# Side-chain replacements in a nanobody against a Bacillus endonuclease

A phenylalanine on a helix of this Bacillus endonuclease lies among three aromatic rings of the starting nanobody. All structures and binding effects here are computed, and none is measured.

Target sequence: MDGYQFEEFVAQLFQDMGYKTEVTSGSGDYGIDVIARRKGLNIGIQAKRYSDKVPNKAVQEVIAGIAFYNLDRGLVTTNNYYTKQAQNQAKSTNVLLWERDILQQKLREVYGDMQNLDKRE

Starting nanobody: QVQLQESGGGLVQPGGSLRLSCAASGFSSTPFMYGWVRQAPGEGREWVSAIFWDPSFTYYADSVKGRFTIARDNVKNTLYLLMDSLKSDDTAVYYCARKEGVRGTPRSQHFYWGQGTQVTVSS

Predicted starting complex, target first:
């Protein structure tokens, strides 16, 4: 699975959560892969698909990115987990970490509540 | 022209097993979400299971957890539902549903649906 597809996967999830989403270009993105905007909340998202744990550098990049784009919050998302340093650094910032288990929970929340689909059609 | 075609339904005794298949044609990319919906006579539709673009992310209804397994073959463009330990309550028409990843589309909730395949669990 390539990096462009994971960014699009995350963007689609946030769009289905009610955000207007934009996948940033690779050049000049300042560590933000997806910008998710909703009334009262604008989020800068870094989407990391790694075979290894995500390091604290990801948190640092998002901090700079939310400042550059003048956003309300930062988020790092991954199909994996975070290093201890990344977890510790994020605690004192407005950057959230969605590890694999949290991402799975969000997918279940957004898409698993479709039991009454035909009642709305 | 895109199409989803289910197969593998039939009559089976309680405790038996079936494998449903859904052949996808005309699609040019990996789906965002791919899944199975069932509808029993006189009932509403129920999501049974789904698999996402990253196939390590899946969903199962509580009623089928541990008994059903969803799997995807991207080479054959085919979705499967392996159903074990079938119960009479599993009797339904099973539909394949596919959601494309849609960049820039205002309403990204659109699903393509198959025609359905009947599963009947009866002694």

Numbering is sequential along each chain and follows no antibody scheme. That phenylalanine, target Phe9, forms a hydrophobic patch with Leu107 and Tyr111, while Glu8, Asp16 and Arg49 bring charge to the site. Every replacement is made in the binder, on the best design so far, called the template.

## Phenylalanine 52 to valine

Does this CDR2 replacement favour or disfavour binding?

Prediction: It disfavours binding, and the template stays.

Binder Phe52 rests against target Phe9, Leu107 and Tyr111. Valine is hydrophobic but probably too short to span them, although the variant cannot be placed reliably.

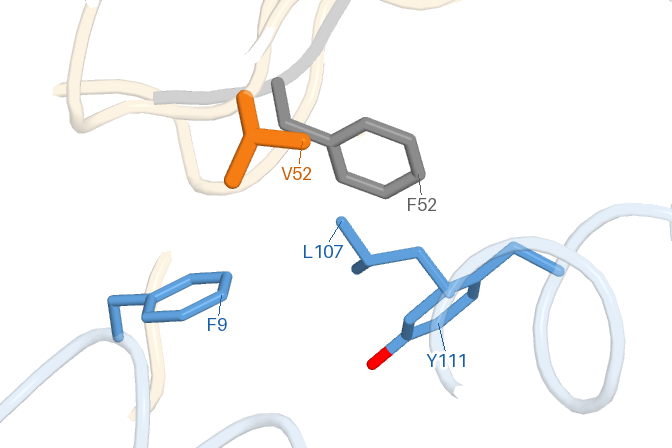
Phenylalanine 52 to valine, with the old side chain gray, the new one orange and target Phe9, Leu107 and Tyr111 blue. In every panel, a dashed line is a polar contact in that particular model; the text counts only contacts that most of the models share.

## Aspartate 54 to glutamate, serine 56 to glycine, lysine 99 to arginine

What would you expect these CDR2 and CDR3 replacements to do to binding strength?

Prediction: Probably strengthen it. All three enter the template.

The longer Glu54 keeps the salt bridge to target Arg49, adds a backbone hydrogen bond to it, and reaches target Tyr4, Gln5 and Phe9. Gly56 gives up serine's hydrogen bonds to target Arg100, while Arg99 preserves the salt bridge to target Asp16. The binder shifts, and this variant alone cannot apportion the credit.

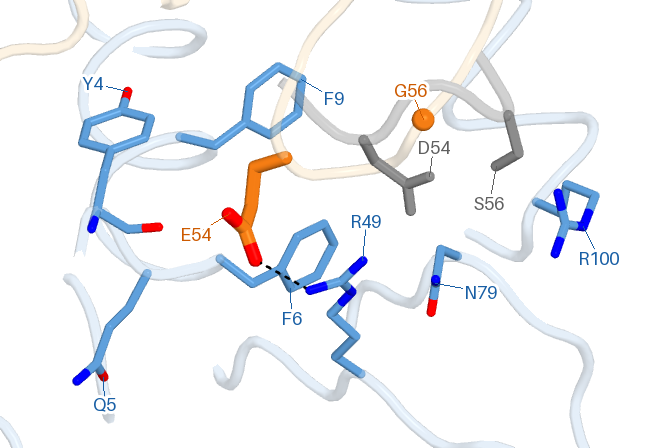
Aspartate 54 to glutamate and serine 56 to glycine, with target Phe9, Arg49 and Arg100.

## Arginine 103 to lysine

What consequence do you predict for target engagement from this CDR3 replacement?

Prediction: Probably no change. The template keeps arginine.

Both side chains lie against target Glu8, so either long, positive residue seems to suit this acidic neighbour.

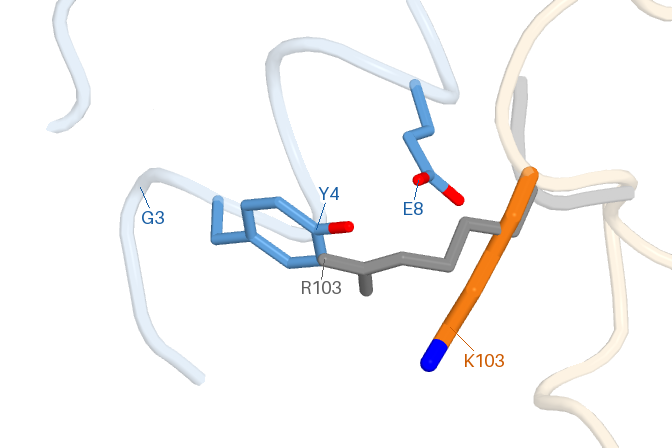
Arginine 103 to lysine, with target Gly3, Tyr4 and Glu8.

## Phenylalanine 32 to arginine, phenylalanine 52 to valine, arginine 103 to tyrosine

Do these replacements, one in each CDR, favour or disfavour binding?

Prediction: They strongly disfavour it and are dropped.

In the template, both phenylalanines touch target Phe9 and Tyr111, and Arg103 touches target Glu8. The variant has no dependable pose. Removing two rings from the hydrophobic patch is a plausible cause, but the three effects are not separated.

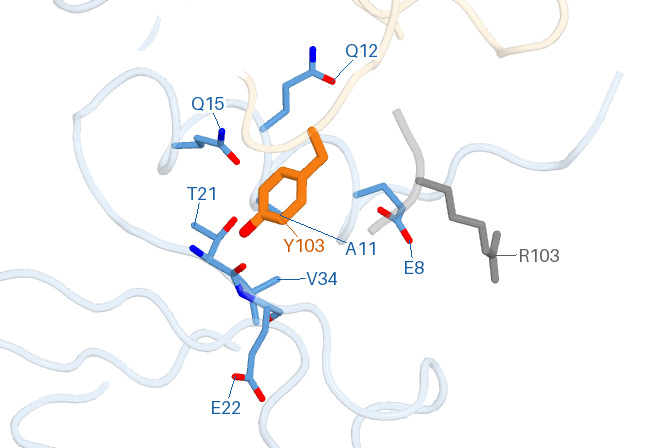
Arginine 103 to tyrosine, overlaid on the template's pose, with target Glu8, Gln12 and Gln15.

## Tryptophan 53 to tyrosine

What, if anything, should this CDR2 replacement do to binding strength?

Prediction: Probably strengthen it. Tyr53 joins the template.

Trp53 has no steady partner in the template. Tyrosine hydrogen-bonds to the backbone of target Tyr4 and lies against Tyr4, Gln5 and Phe9, suggesting that a smaller ring with a hydroxyl fits better. Elsewhere, contacts with target Gln115 and Leu117 are lost.

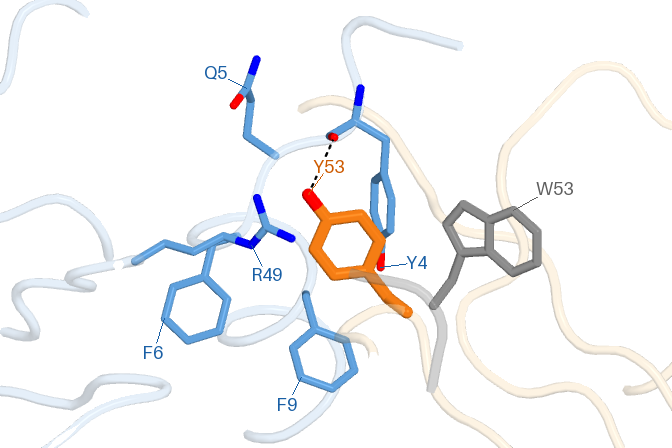
Tryptophan 53 to tyrosine, with target Tyr4, Gln5 and Phe9.

## Glycine 56 to valine

How do you predict engagement responds to this CDR2 replacement?

Prediction: Probably much weaker engagement. Glycine stays.

Gly56 only grazes target Arg100 and Gln104, and the valine variant cannot be positioned with confidence. Since serine is accommodated in the starting design, valine's branched bulk may crowd the interface or strain the loop.

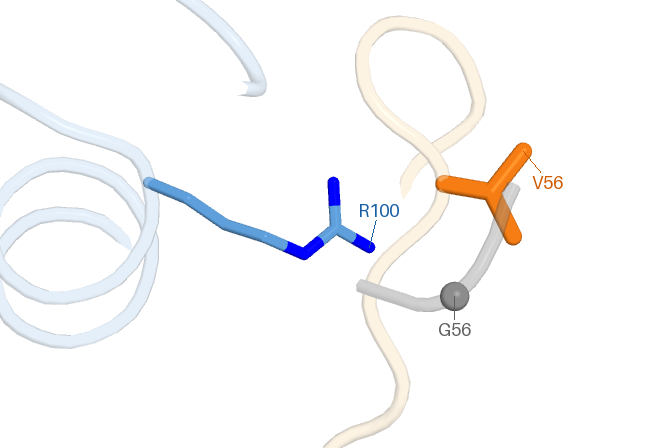
Glycine 56 to valine, overlaid on the template's pose, with target Arg100.

## Glutamate 54 to aspartate

Does restoring this starting CDR2 residue favour or disfavour binding?

Prediction: It strongly disfavours binding. Glutamate stays.

Aspartate touches target Phe9 but loses the salt bridge to Arg49, and the shifted binder gives up backbone hydrogen bonds to target Gln12. Aspartate does reach Arg49 in the starting design, so glutamate's extra carbon appears to matter in the context of the altered loop.

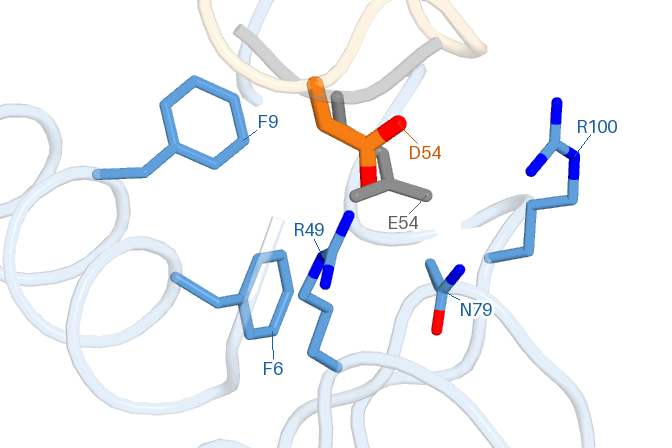
Glutamate 54 to aspartate, with target Phe9, Arg49 and Arg100.

## Valine 102 to threonine

What would you expect this CDR3 replacement to do to binding strength?

Prediction: Probably weaken it. The template is unchanged.

Threonine keeps valine's backbone hydrogen bond to target Gln12 and trades packing there for another hydrogen bond. Other binder contacts with target Gly3, Tyr4 and Gln15 disappear. The new bond may not repay the cost of stripping water from a hydroxyl.

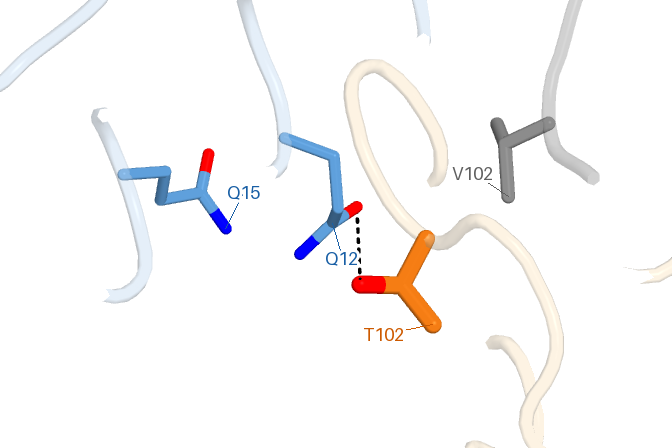
Valine 102 to threonine, with the template overlaid on the new pose beside target Gln12 and Gln15.

## Phenylalanine 32 to glutamine

What follows for target engagement from this CDR1 replacement?

Prediction: Probably much weaker engagement. Phenylalanine stays.

The ring contacts target Phe9, Gln12 and Tyr111, whereas polar glutamine finds no lasting partner. The binder moves, its Met33 leaving target Tyr111 and its Phe52 leaving target Phe9, so Phe32 probably helps seat its neighbours.

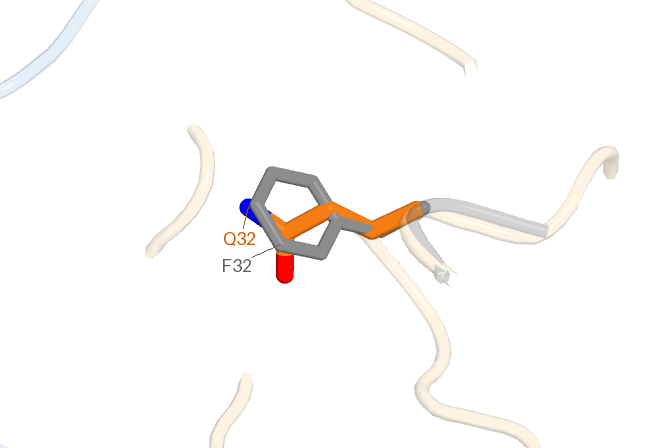
Phenylalanine 32 to glutamine, with the template overlaid on the new pose and no target residue near enough to draw.

## Phenylalanine 52 to arginine

Is binding favoured or disfavoured by this CDR2 replacement?

Prediction: It is strongly disfavoured, and the template stands.

No trustworthy pose emerges. Arginine has the length that valine lacks, but would presumably bury a charge where the ring meets target Phe9, Leu107 and Tyr111.

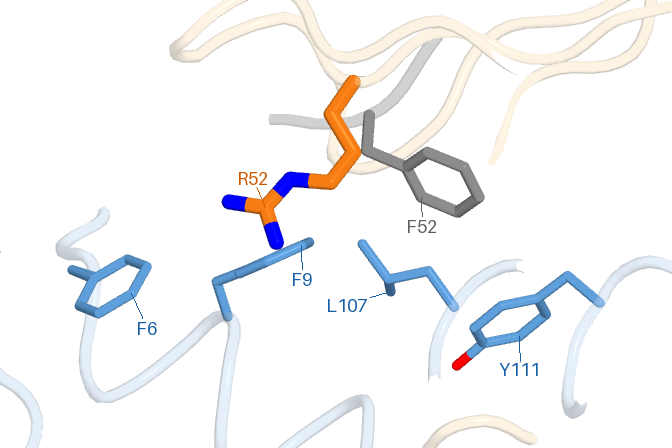
Phenylalanine 52 to arginine, overlaid on the template's pose, with target Phe9, Leu107 and Tyr111.

## Valine 102 to proline

What, if anything, should this CDR3 replacement do to binding strength?

Prediction: Probably strengthen it. Pro102 enters the template.

Proline, which has no backbone NH, loses valine's hydrogen bond to target Gln12 and settles against target Tyr4 and Glu8. Binder Ser28 and Thr30 gain hydrogen bonds to the backbone of target Asp2. The rigid ring may shape CDR3 in a way that helps CDR1 meet the target's N-terminus.

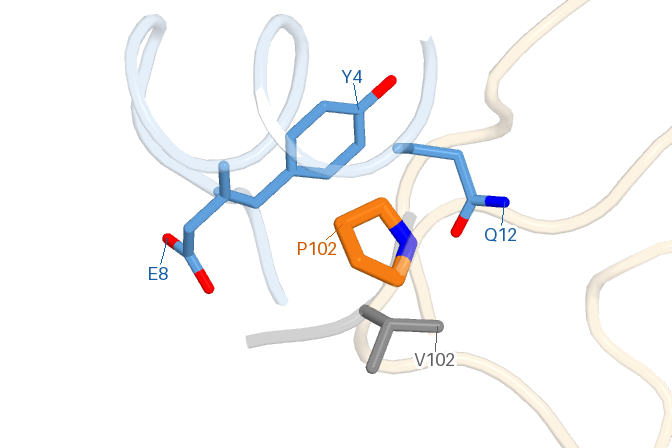
Valine 102 to proline, with target Tyr4, Glu8 and Gln12.

## Threonine 30 to tyrosine

What consequence do you predict for engagement from this CDR1 replacement?

Prediction: Probably much weaker engagement. Threonine stays.

Thr30 hydrogen-bonds to the backbone of target Asp2 through both its backbone and its hydroxyl, and touches target Tyr4. Tyrosine merely leans on Asp2, and binder Ser28 loses its bond too. The ring is probably too large for this close pairing.

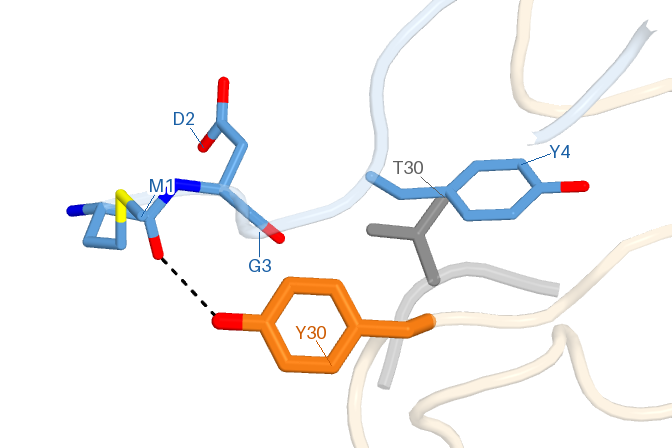
Threonine 30 to tyrosine, with target Met1, Asp2, Gly3 and Tyr4.

## Phenylalanine 32 to leucine, glutamate 54 to isoleucine, histidine 110 to lysine

Do these replacements across the three CDRs favour or disfavour binding?

Prediction: They strongly disfavour it, and none is kept.

Leu32 retains target Phe9 and Tyr111 but loses Gln12. Ile54 touches target Phe6 and Phe9 but cannot form the salt bridge to Arg49. Lys110 exchanges target Arg120 for Glu121. The binder shifts and loses its bonds to target Asp2. The missing salt bridge is a likely contributor, though it is not isolated here.

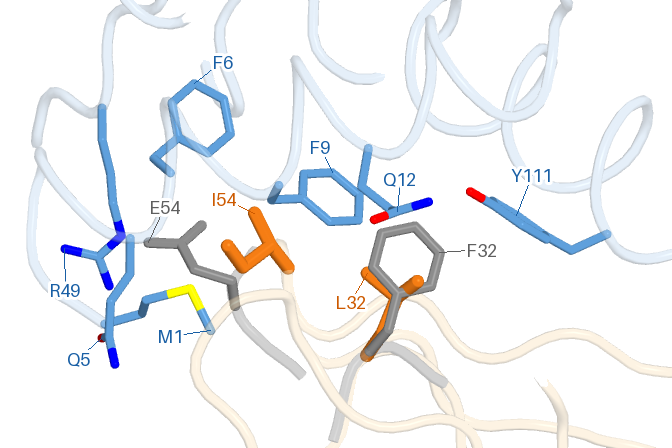
Glutamate 54 to isoleucine and phenylalanine 32 to leucine, with target Phe9, Gln12, Arg49 and Tyr111.

## Arginine 107 to tyrosine

What would you expect this CDR3 replacement to do to binding strength?

Prediction: Probably weaken it greatly. Arginine stays.

Binder Arg107 has no persistent target contact, while tyrosine reaches target Gln12 and Gln15. However, CDR1 loses its backbone pairing with target Asp2, and binder Arg99 approaches the like-charged target Arg120. These distant costs seem to outweigh the local gain.

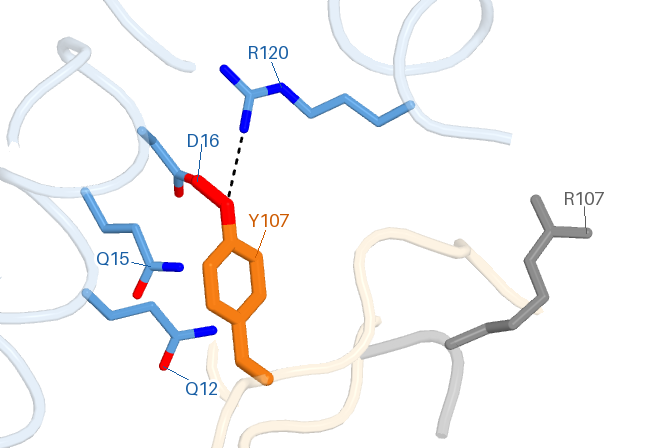
Arginine 107 to tyrosine, with the template overlaid on the new pose beside target Gln12, Gln15, Asp16 and Arg120.

## Histidine 110 to lysine

How does engagement respond to this CDR3 replacement alone?

Prediction: Probably no change. The template keeps histidine.

Histidine touches and hydrogen-bonds to target Arg120, whereas lysine only brushes target Glu121. That bond appears dispensable, which points to binder positions 32 and 54 in the earlier variant containing Lys110.

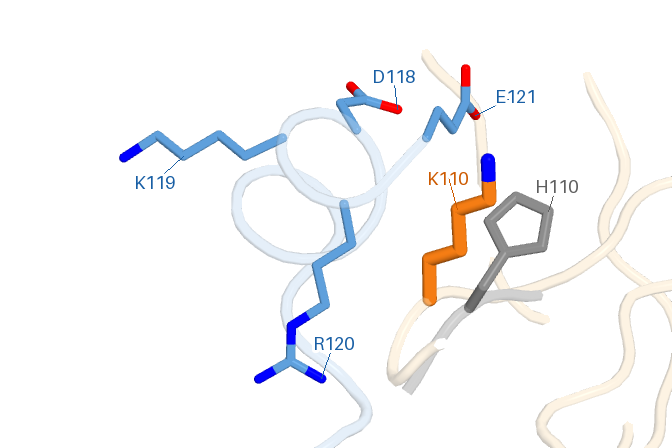
Histidine 110 to lysine, with target Arg120 and Glu121.

## What this target wants from a binder

The best design carries Tyr53, Glu54, Gly56, Arg99 and Pro102. It is predicted to bind far better than the start, with moderate confidence in the modelled interface.

Final sequence: QVQLQESGGGLVQPGGSLRLSCAASGFSSTPFMYGWVRQAPGEGREWVSAIFYEPGFTYYADSVKGRFTIARDNVKNTLYLLMDSLKSDDTAVYYCARREGPRGTPRSQHFYWGQGTQVTVSS

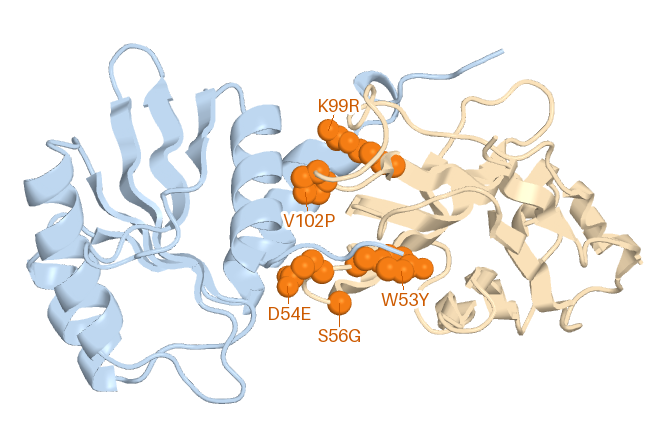
The final complex, with the target pale blue, the binder pale orange and side chains that differ from the start as orange spheres.

The predictions favour aromatic rings at binder positions 32 and 52, against target Phe9 and Tyr111, and glutamate at 54, paired with target Arg49. Around these, they favour a small residue at 56, proline at 102, and threonine at 30 beside the backbone of target Asp2. Tyrosine is preferred to tryptophan at 53, although its contacts do not persist in the final model. Either lysine or arginine at 99 can pair with target Asp16, and lysine is tolerated at 103 and 110.

The computed outcomes argue against small, polar or charged substitutes for the two phenylalanines, added bulk at binder positions 30 and 56, and new contacts that come at the expense of backbone pairing with the target's N-terminus.